Nanobody design against a Clostridium Spo0E-like protein

The nanobody covers a helical surface on the Spo0E-like sporulation regulatory protein from Clostridium. Leucine, isoleucine, phenylalanine and alanine side chains share this surface with several lysines and an aspartate.

Target sequence: MIIRKCRKKIKIKRALLNFLLNYLPVNNKLILFISKDLDKIISQYQNYIYKNHIRKNIRSNQLKKVA

Starting nanobody: EVQLVESGGGLVQPGGSLRLSCAASGRTSNIVLMAWYRQAPGKGRELVAGIDDDGRTFYADSVKGRFTISRDNAKNTLYLQMNSLRPEDTAVYYCAAFSYVLDDDDDDYFEFSAYWGQGTLVTVSS

Structure prediction before any mutation:
């Protein structure tokens, strides 16, 4: 449920960004703010997926290898 | 469906101040972004300032430092405080709200809708 809500939020914000790009240039501050917010949400979602998938590898040292 | 009503426009001298209000009603819970746009005679509509559902704000370069957008969620009201007004700020100011709608069923179908007020005129002249 939480993962599905987060994925849906990402999909909606991505669609909003695409909608607004019909009216605003890519370097507009509104576009940049939405894009940065989307990146943050995507990062939070990916971290949640990673933690659920990697149970036996809890040490923080392993997170460096994913970068 | 969202209805937007702007108010607070008027005639003001250069260097003066004005505060615009936009009352939102209807299905306001789906709004993800509210903004002020303006349209000067013979020009296209341009973005002035916006505020998202997390309270983050952004401004056009031409108004940064002079205008402040804010929102009162309890009253569903958007504000634009305009200070140090210049003749080039003369325009009809429009409130906009952007929302999403899930269509039909639980499938991942959705639409973005833009809602606009009727506008409020701001004239900056001596």
């Amino acid at each position: 449920m939480i993962i599905r809500k987060c994925r849906k939020k990402i999909k909606i914000k991505r669609a909003l960004l695409n909608f607004l790009l019909n009216y605003l240039p890519v370097n507009n501050k509104l576009i940049l703010f939405i894009s940065k917010d989307l990146d943050k949400i995507i990062s939070q979602y990916q971290n949640y997926i990673y933690k659920n998938h990697i149970r036996k590898n809890i040490r923080s040292n392993q997170l460096k290898k994913v970068a | 469906e969202v209805q937007l009503v702007e108010s607070g426009g008027g005639l003001v001298q250069p260097g003066g101040s004005l505060r615009l209000s936009c009352a939102a009603s209807g299905r306001t819970s789906n709004i993800v972004l509210m903004a002020w746009y303006r349209q000067a005679p013979g020009k296209g509509r341009e973005l002035v300032a916006g505020i998202d559902d997390d309270g983050r704000t952004f401004y056009a370069d031409s108004v940064k430092g002079r205008f402040t957008i804010s929102r009162d969620n309890a009253k569903n009201t958007l504000y634009l405080q305009m200070n140090s007004l210049r003749p080039e700020d003369t325009a009809v100011y429009y409130c906009a709200a952007f929302s999403y709608v899930l269509d039909d069923d639980d499938d991942d179908y959705f639409e973005f809708s833009a809602y606009w007020g009727q506008g409020t005129l701001v004239t900056v002249s001596s």

All structures and outcomes here are computed predictions, and none comes from an experiment. Numbering runs sequentially along each chain, without an antibody scheme. Target residues are always marked as such, and all others belong to the nanobody, whose binding loops are CDR1, CDR2 and CDR3. Each variant is made from and compared with the baseline, the best design so far.

1. What does T57V + A114I do to the starting design? Prediction: The variant is about level by the score, so the baseline stays. The changes add hydrophobic character to CDR2 and CDR3, but neither design can be placed reliably on the target, leaving no contacts to interpret.

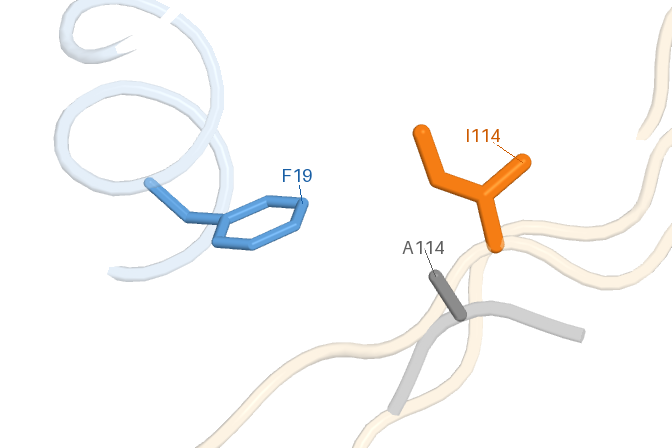
A114I is shown near target F19, with the old side chain in gray, the new one in orange and the target's residues in blue. Each close-up shows one of several predicted models, with close polar atoms joined by dashes; the text follows the consensus of the predictions, so the two can differ.

2. How does F112S in CDR3 fare? Prediction: It is inferior by the score and is dropped. A small polar side chain replaces an aromatic ring, which may remove useful packing surface, though neither design has a dependable pose to show this.

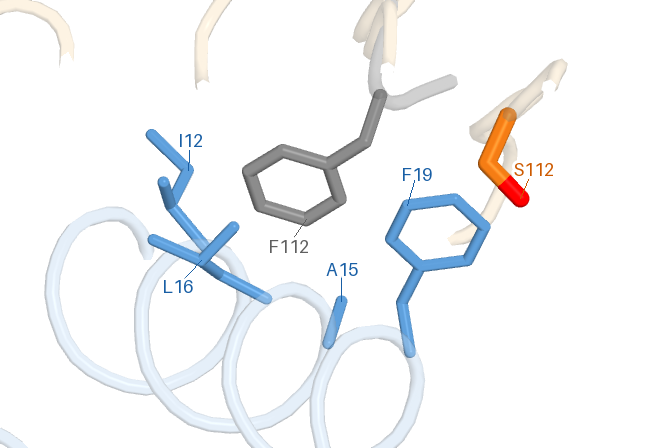
F112S is shown with target I12, A15, L16 and F19.

3. What follows from F58L + E111D? Prediction: The variant is more likely to bind, by the model, and becomes the baseline. A credible pose emerges, with L58 in CDR2 resting against target K29, L30 and F33, while D111 in CDR3 makes no lasting contact. Leucine may fit this patch better than a broad ring, but this comparison cannot separate the two changes.

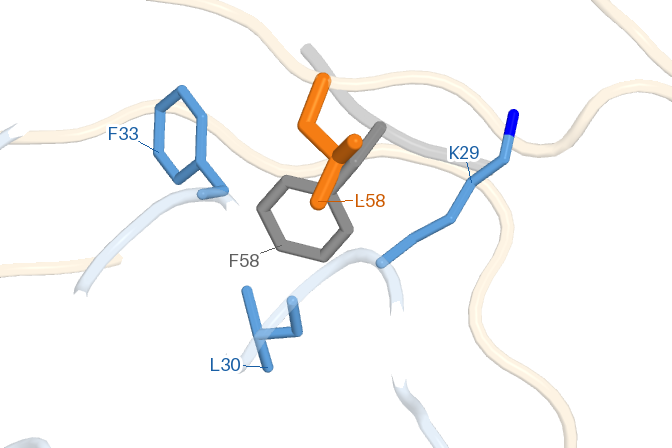
F58L is shown beside target K29, L30 and F33.

4. What is the effect of F110H in CDR3? Prediction: By the model, binding is less likely, and F110 stays. The phenylalanine lies against target K8, K11 and I12, whereas histidine keeps only the isoleucine. L33 in CDR1 also loses target I34. The more polar ring probably pairs less well with the hydrocarbon stems of the lysines.

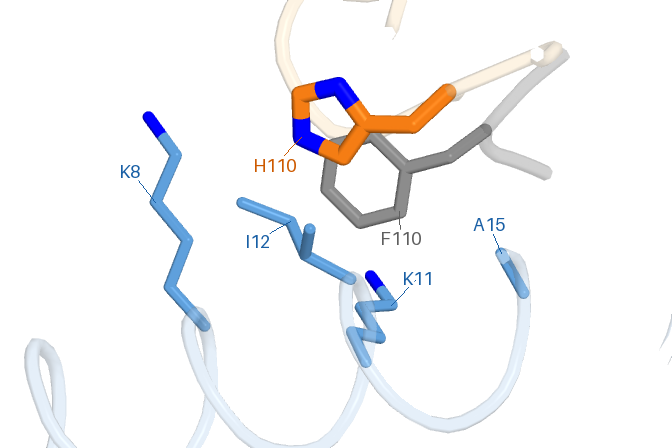
F110H appears with target K8, K11, I12 and A15.

5. How does L102H + F110M compare? Prediction: The score is essentially unchanged, and neither change is kept. Position 102 in CDR3 has no stable contact with either side chain. M110 holds target K11 and I12 and trades target K8 for A15, while the variant gains a backbone hydrogen bond between D107 and target K11. A flexible hydrophobic residue therefore seems an adequate substitute for the ring.

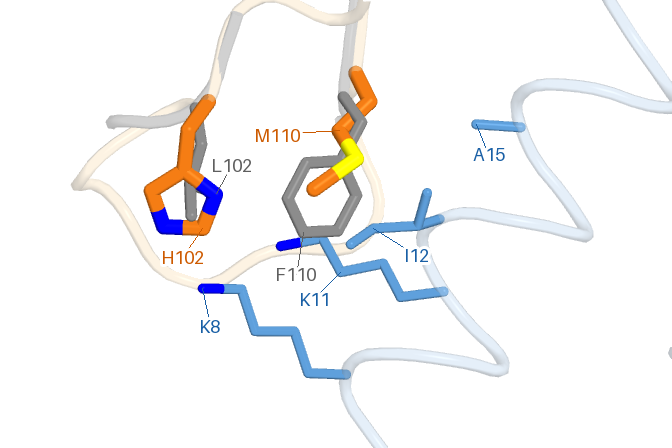
F110M + L102H is shown with target K8, K11, I12 and A15.

6. What happens with V32I in CDR1? Prediction: The variant is about as likely to bind, by the model, so V32 remains. Valine only grazes target I12 and L16, and the longer isoleucine settles against target K13 and L16. The closer packing brings no evident benefit.

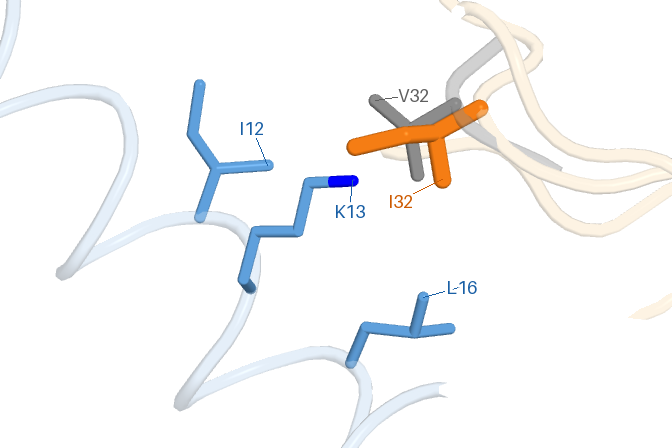
V32I is drawn beside target I12, K13 and L16.

7. Where does L102Y + F112T stand? Prediction: It is far inferior by the score and is discarded. In the baseline, F112 nestles among target I12, A15, L16 and F19, while L102 has no regular partner. The variant has no reliable pose. Taking the ring from that hydrophobic patch is the likelier cause, consistent with F112S, although L102Y may contribute.

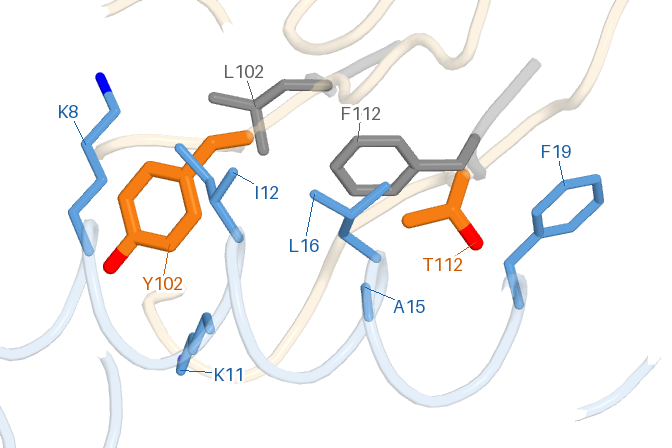
F112T + L102Y appears with target K8, K11, I12, A15, L16 and F19.

8. What comes of D52F + L58F + F112P? Prediction: Binding is far less likely, by the model, and the baseline stands. Before the changes, D52 in CDR2 touches target F33, L58 covers target K29, L30 and F33, and F112 occupies its hydrophobic patch. Afterward the placement is uncertain. Crowding in CDR2, loss of the CDR3 ring and proline's backbone constraint are all possible causes.

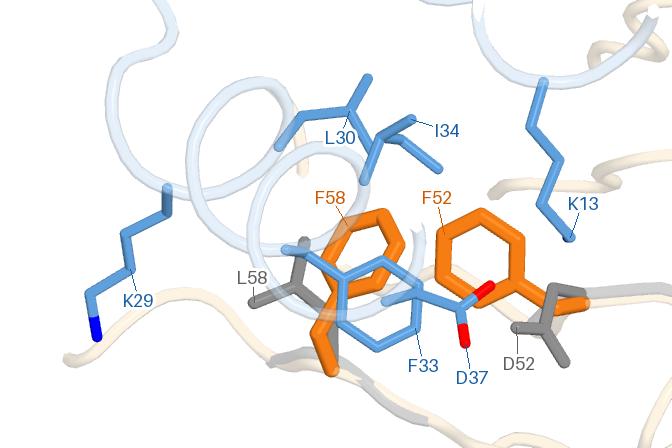
D52F + L58F is laid onto the earlier design's pose, near target K29, L30, F33 and D37.

9. How does CDR3 respond to Y100L + Y109D + F112P? Prediction: By the score, this variant is far inferior, and it is set aside. Baseline Y100 leans on target I12, and Y109 has no persistent contact. The variant cannot be positioned with confidence. Replacing F112 is again a suspect, though its effect is not isolated.

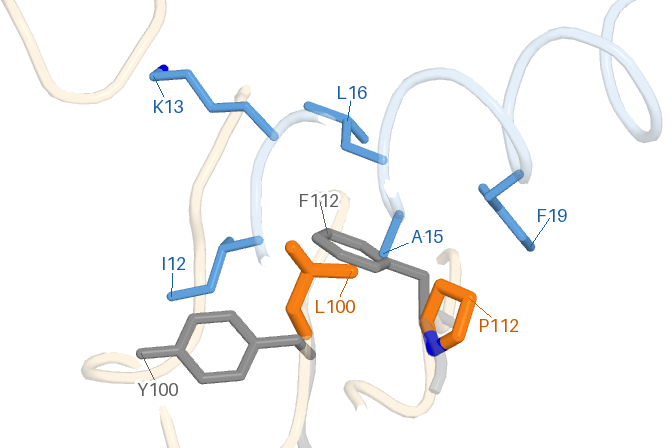
F112P + Y100L is overlaid on the earlier design's pose, with target I12, A15, L16 and F19.

10. What does D52N do? Prediction: It is superior by the score and is carried forward. Aspartate rests on target F33 but puts its negative charge close to target D37. Asparagine, neutral and of similar size, keeps the packing and hydrogen-bonds to that aspartate. D54 also ceases to crowd target D37, and L33 reaches target F33. Exchanging repulsion for a hydrogen bond plausibly explains the gain.

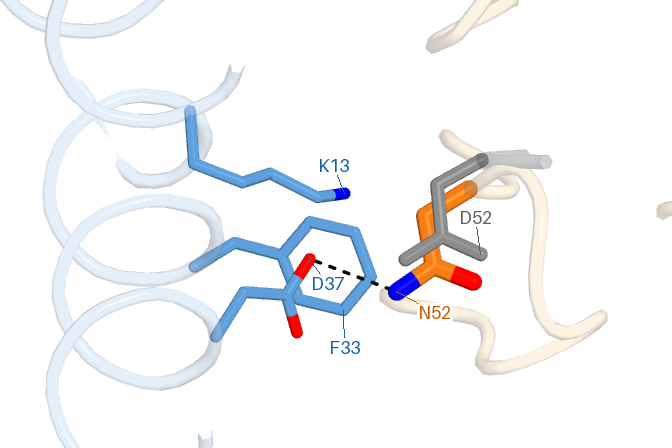
D52N is shown with target K13, F33 and D37.

11. What is the result of R56K + F98Y? Prediction: The model rates this variant more likely to bind, making it the baseline. In CDR3, Y98 keeps target F19 and L20 and exchanges target L30 for L16. In CDR2, K56 still touches target F33, but loses arginine's hydrogen bond to that residue's backbone and its salt bridge to target D37, and lies near the like charge of target K40. D108 gains packing against target K11. These mixed shifts do not clearly explain the improvement.

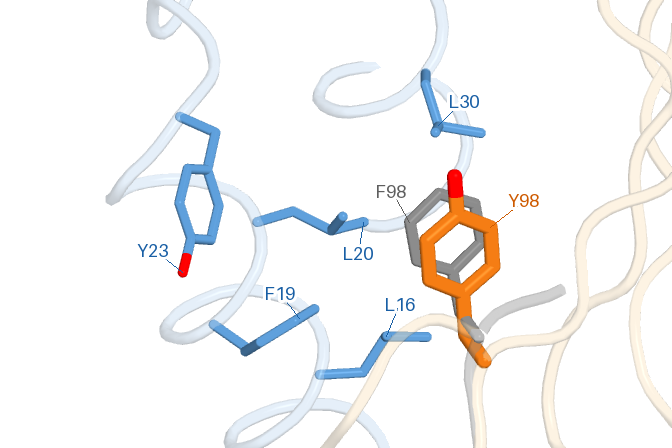
F98Y is drawn among target L16, F19, L20, Y23 and L30.

12. How does K56R + L58F + Y98F turn out? Prediction: It is far inferior by the score and is not kept. The baseline's packing at all three positions gives way to an uncertain pose. Two changes simply restore variant 10, which has a credible pose and differs from this sequence only at position 58. That implicates L58F, perhaps because the ring fits poorly against target K29, L30 and F33.

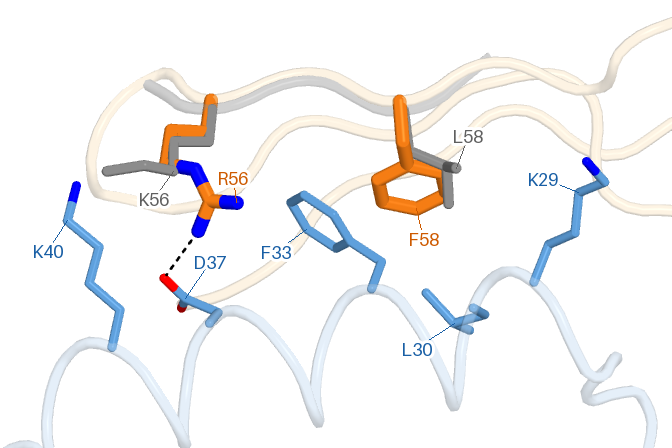
K56R + L58F appears beside target K29, L30, F33, D37 and K40.

13. What about N52F + D54G + Y100L? Prediction: The variant is much less likely to bind, by the model, and is dropped. The changes replace the residues that hydrogen-bond to target D37, form a salt bridge with target K9 and touch target I12, respectively. No trustworthy pose remains to show which replacement matters most.

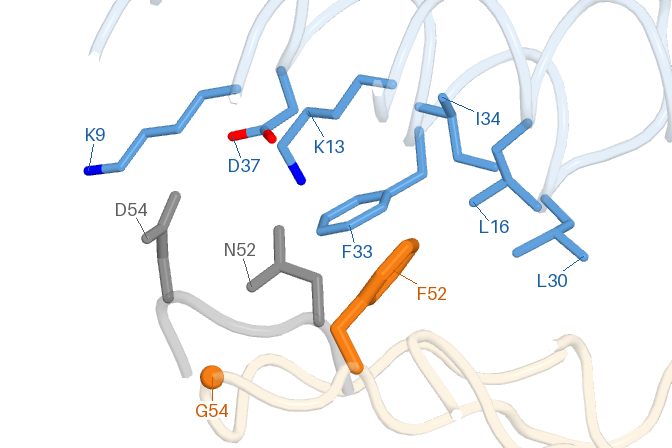
N52F + D54G is shown with target K9, K13, F33 and D37.

14. How does D54G + T57I in CDR2 perform? Prediction: It is inferior by the score, leaving the baseline in place. Glycine removes an unfavorable approach to target D37, but also the salt bridge with target K9. Position 57 only brushes target F33 either way. The lost charge pair or a looser loop may outweigh the new contacts that nanobody Y37 makes with target V26 and N27.

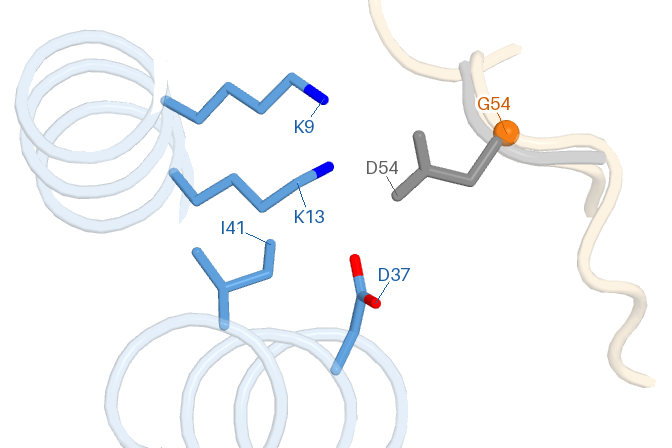
D54G is drawn with target K9, K13, D37 and I41.

15. What does K56R + D108T + Y109N bring? Prediction: This combination is superior by the score and becomes the baseline. R56 regains the hydrogen bond to the backbone of target F33 and the salt bridge with target D37, though it remains near target K40. In CDR3, T108 gives up a salt bridge and hardly meets target K11, while position 109 still has no steady partner. Arginine's longer reach and extra hydrogen-bond donors offer a plausible explanation, but the credit belongs to the set.

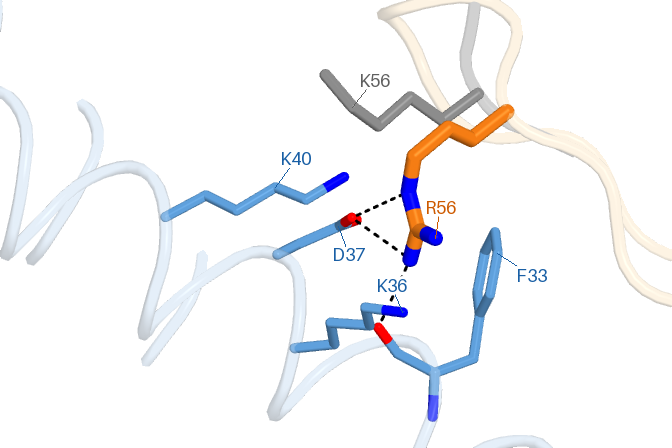
K56R is shown beside target F33, K36, D37 and K40.

16. What happens with N52L + D106K + D107P? Prediction: By the model, the variant is less likely to bind, and it is discarded. L52 touches target F33 and D37, but its side chain cannot hydrogen-bond. P107 loses the packing and salt bridge with target K8, and position 106 has no stable contact before or after. R56 also loses its bond to the target backbone, so missing polar interactions probably contribute.

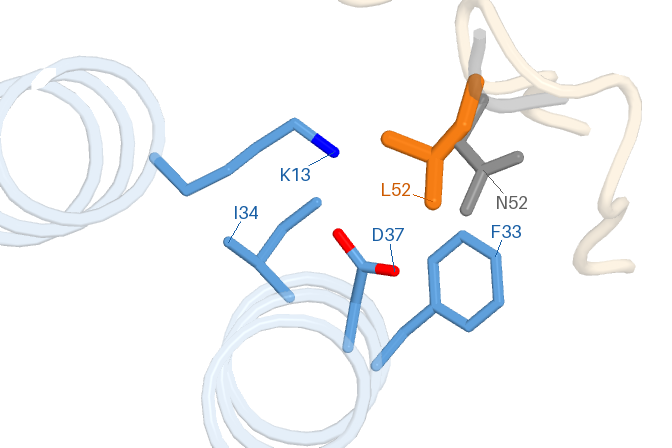
N52L appears with target K13, F33, I34 and D37.

17. How does L33Y + F112I compare? Prediction: The score puts it far below the baseline, which stays. L33 contacts target L16, L30 and I34, whereas the bulkier tyrosine meets target L30 and F33. I112 retains target A15, L16 and F19 but misses target I12. V32 shifts partners, and R56 loses its hydrogen bond to the target backbone. Shape seems to matter alongside hydrophobicity, though either change could be responsible.

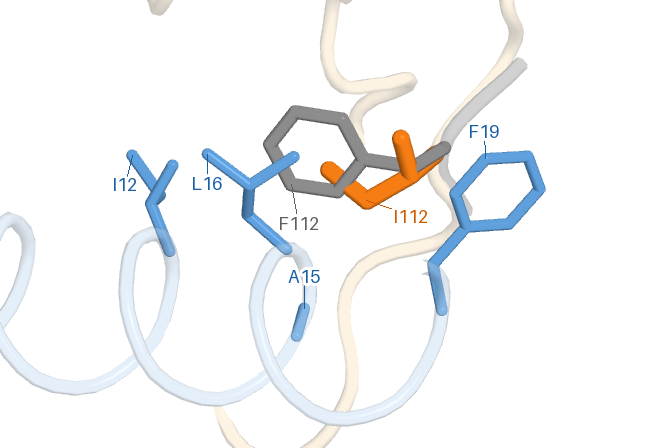
F112I is drawn among target I12, A15, L16 and F19.

18. What is the effect of N52T + D53N? Prediction: Binding is far less likely, by the model, and neither change is kept. T52 stays on target F33 without the hydrogen bond to target D37, and neutral N53 loses the salt bridge with target K13. Packing by V32 and L33 also recedes, suggesting that these CDR2 interactions help seat CDR1.

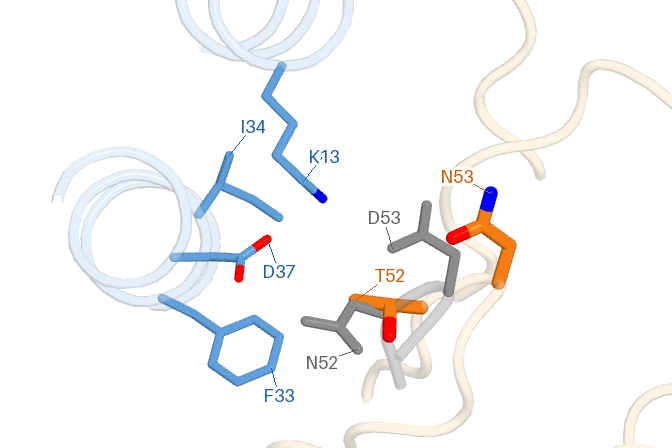
N52T + D53N is shown with target K13, F33, I34 and D37.

19. Where does D53S + A114Y stand? Prediction: It is far inferior by the score and is rejected. Position 114 touches target F19 with either side chain, while S53 loses the salt bridge with target K13. As in variant 18, V32 leaves target K13 and L16, and L33 leaves target I34. The shared pattern points to the charge of D53, although neither variant changes it alone.

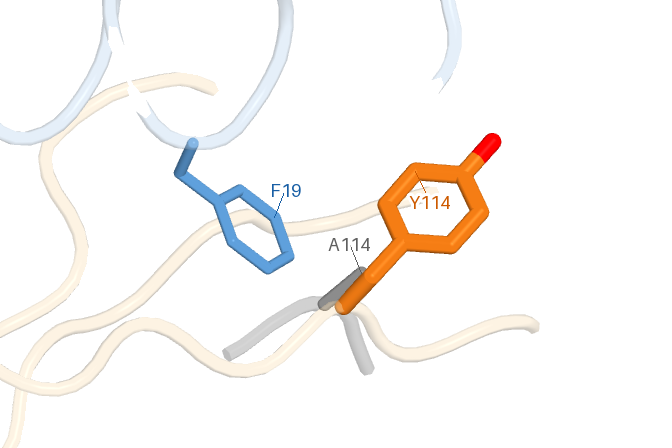
A114Y is shown next to target F19.

The best design overall is variant 15, which carries D52N + F58L + F98Y + D108T + Y109N + E111D relative to the start. It is far superior to the starting design by the score, and its predicted interface is moderately confident.

Final nanobody: EVQLVESGGGLVQPGGSLRLSCAASGRTSNIVLMAWYRQAPGKGRELVAGINDDGRTLYADSVKGRFTISRDNAKNTLYLQMNSLRPEDTAVYYCAAYSYVLDDDDDTNFDFSAYWGQGTLVTVSS

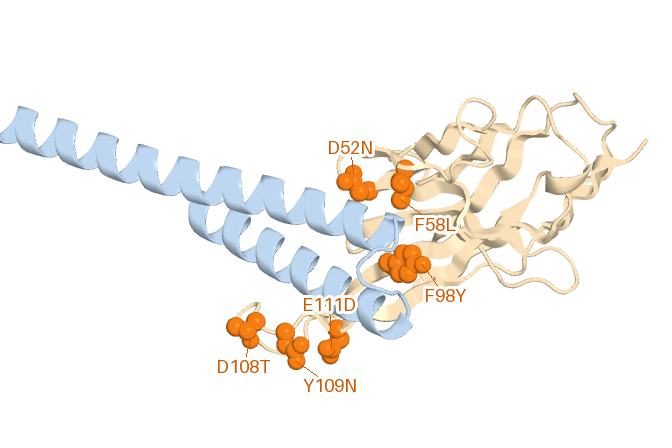
The whole final complex is shown with the target in pale blue, the nanobody in pale orange and the side chains that differ from the start as orange spheres.

The predictions favor a binder with well-fitted hydrophobic side chains across these helices. F112 covers target I12, A15, L16 and F19, with Y98 and Y100 packing on the same face. Position 110 appears to accept phenylalanine or methionine more readily than histidine. Leucine is preferred to phenylalanine at 58, against target K29, L30 and F33, and L33 spans target L16, L30 and I34.

Around this core, the predictions favor complementary polar groups: asparagine at 52 to hydrogen-bond with target D37, and probably aspartate at 53 for target K13. R56, D107 and framework D61 form salt bridges with target D37, K8 and K29, respectively, though their separate contributions are unknown. The results argue against an acid at 52, phenylalanine at 58 and a small polar residue at 112. Less directly, through combined changes, they also caution against neutralizing D53, putting proline or isoleucine at 112, or adding aromatic bulk at 33 or 52.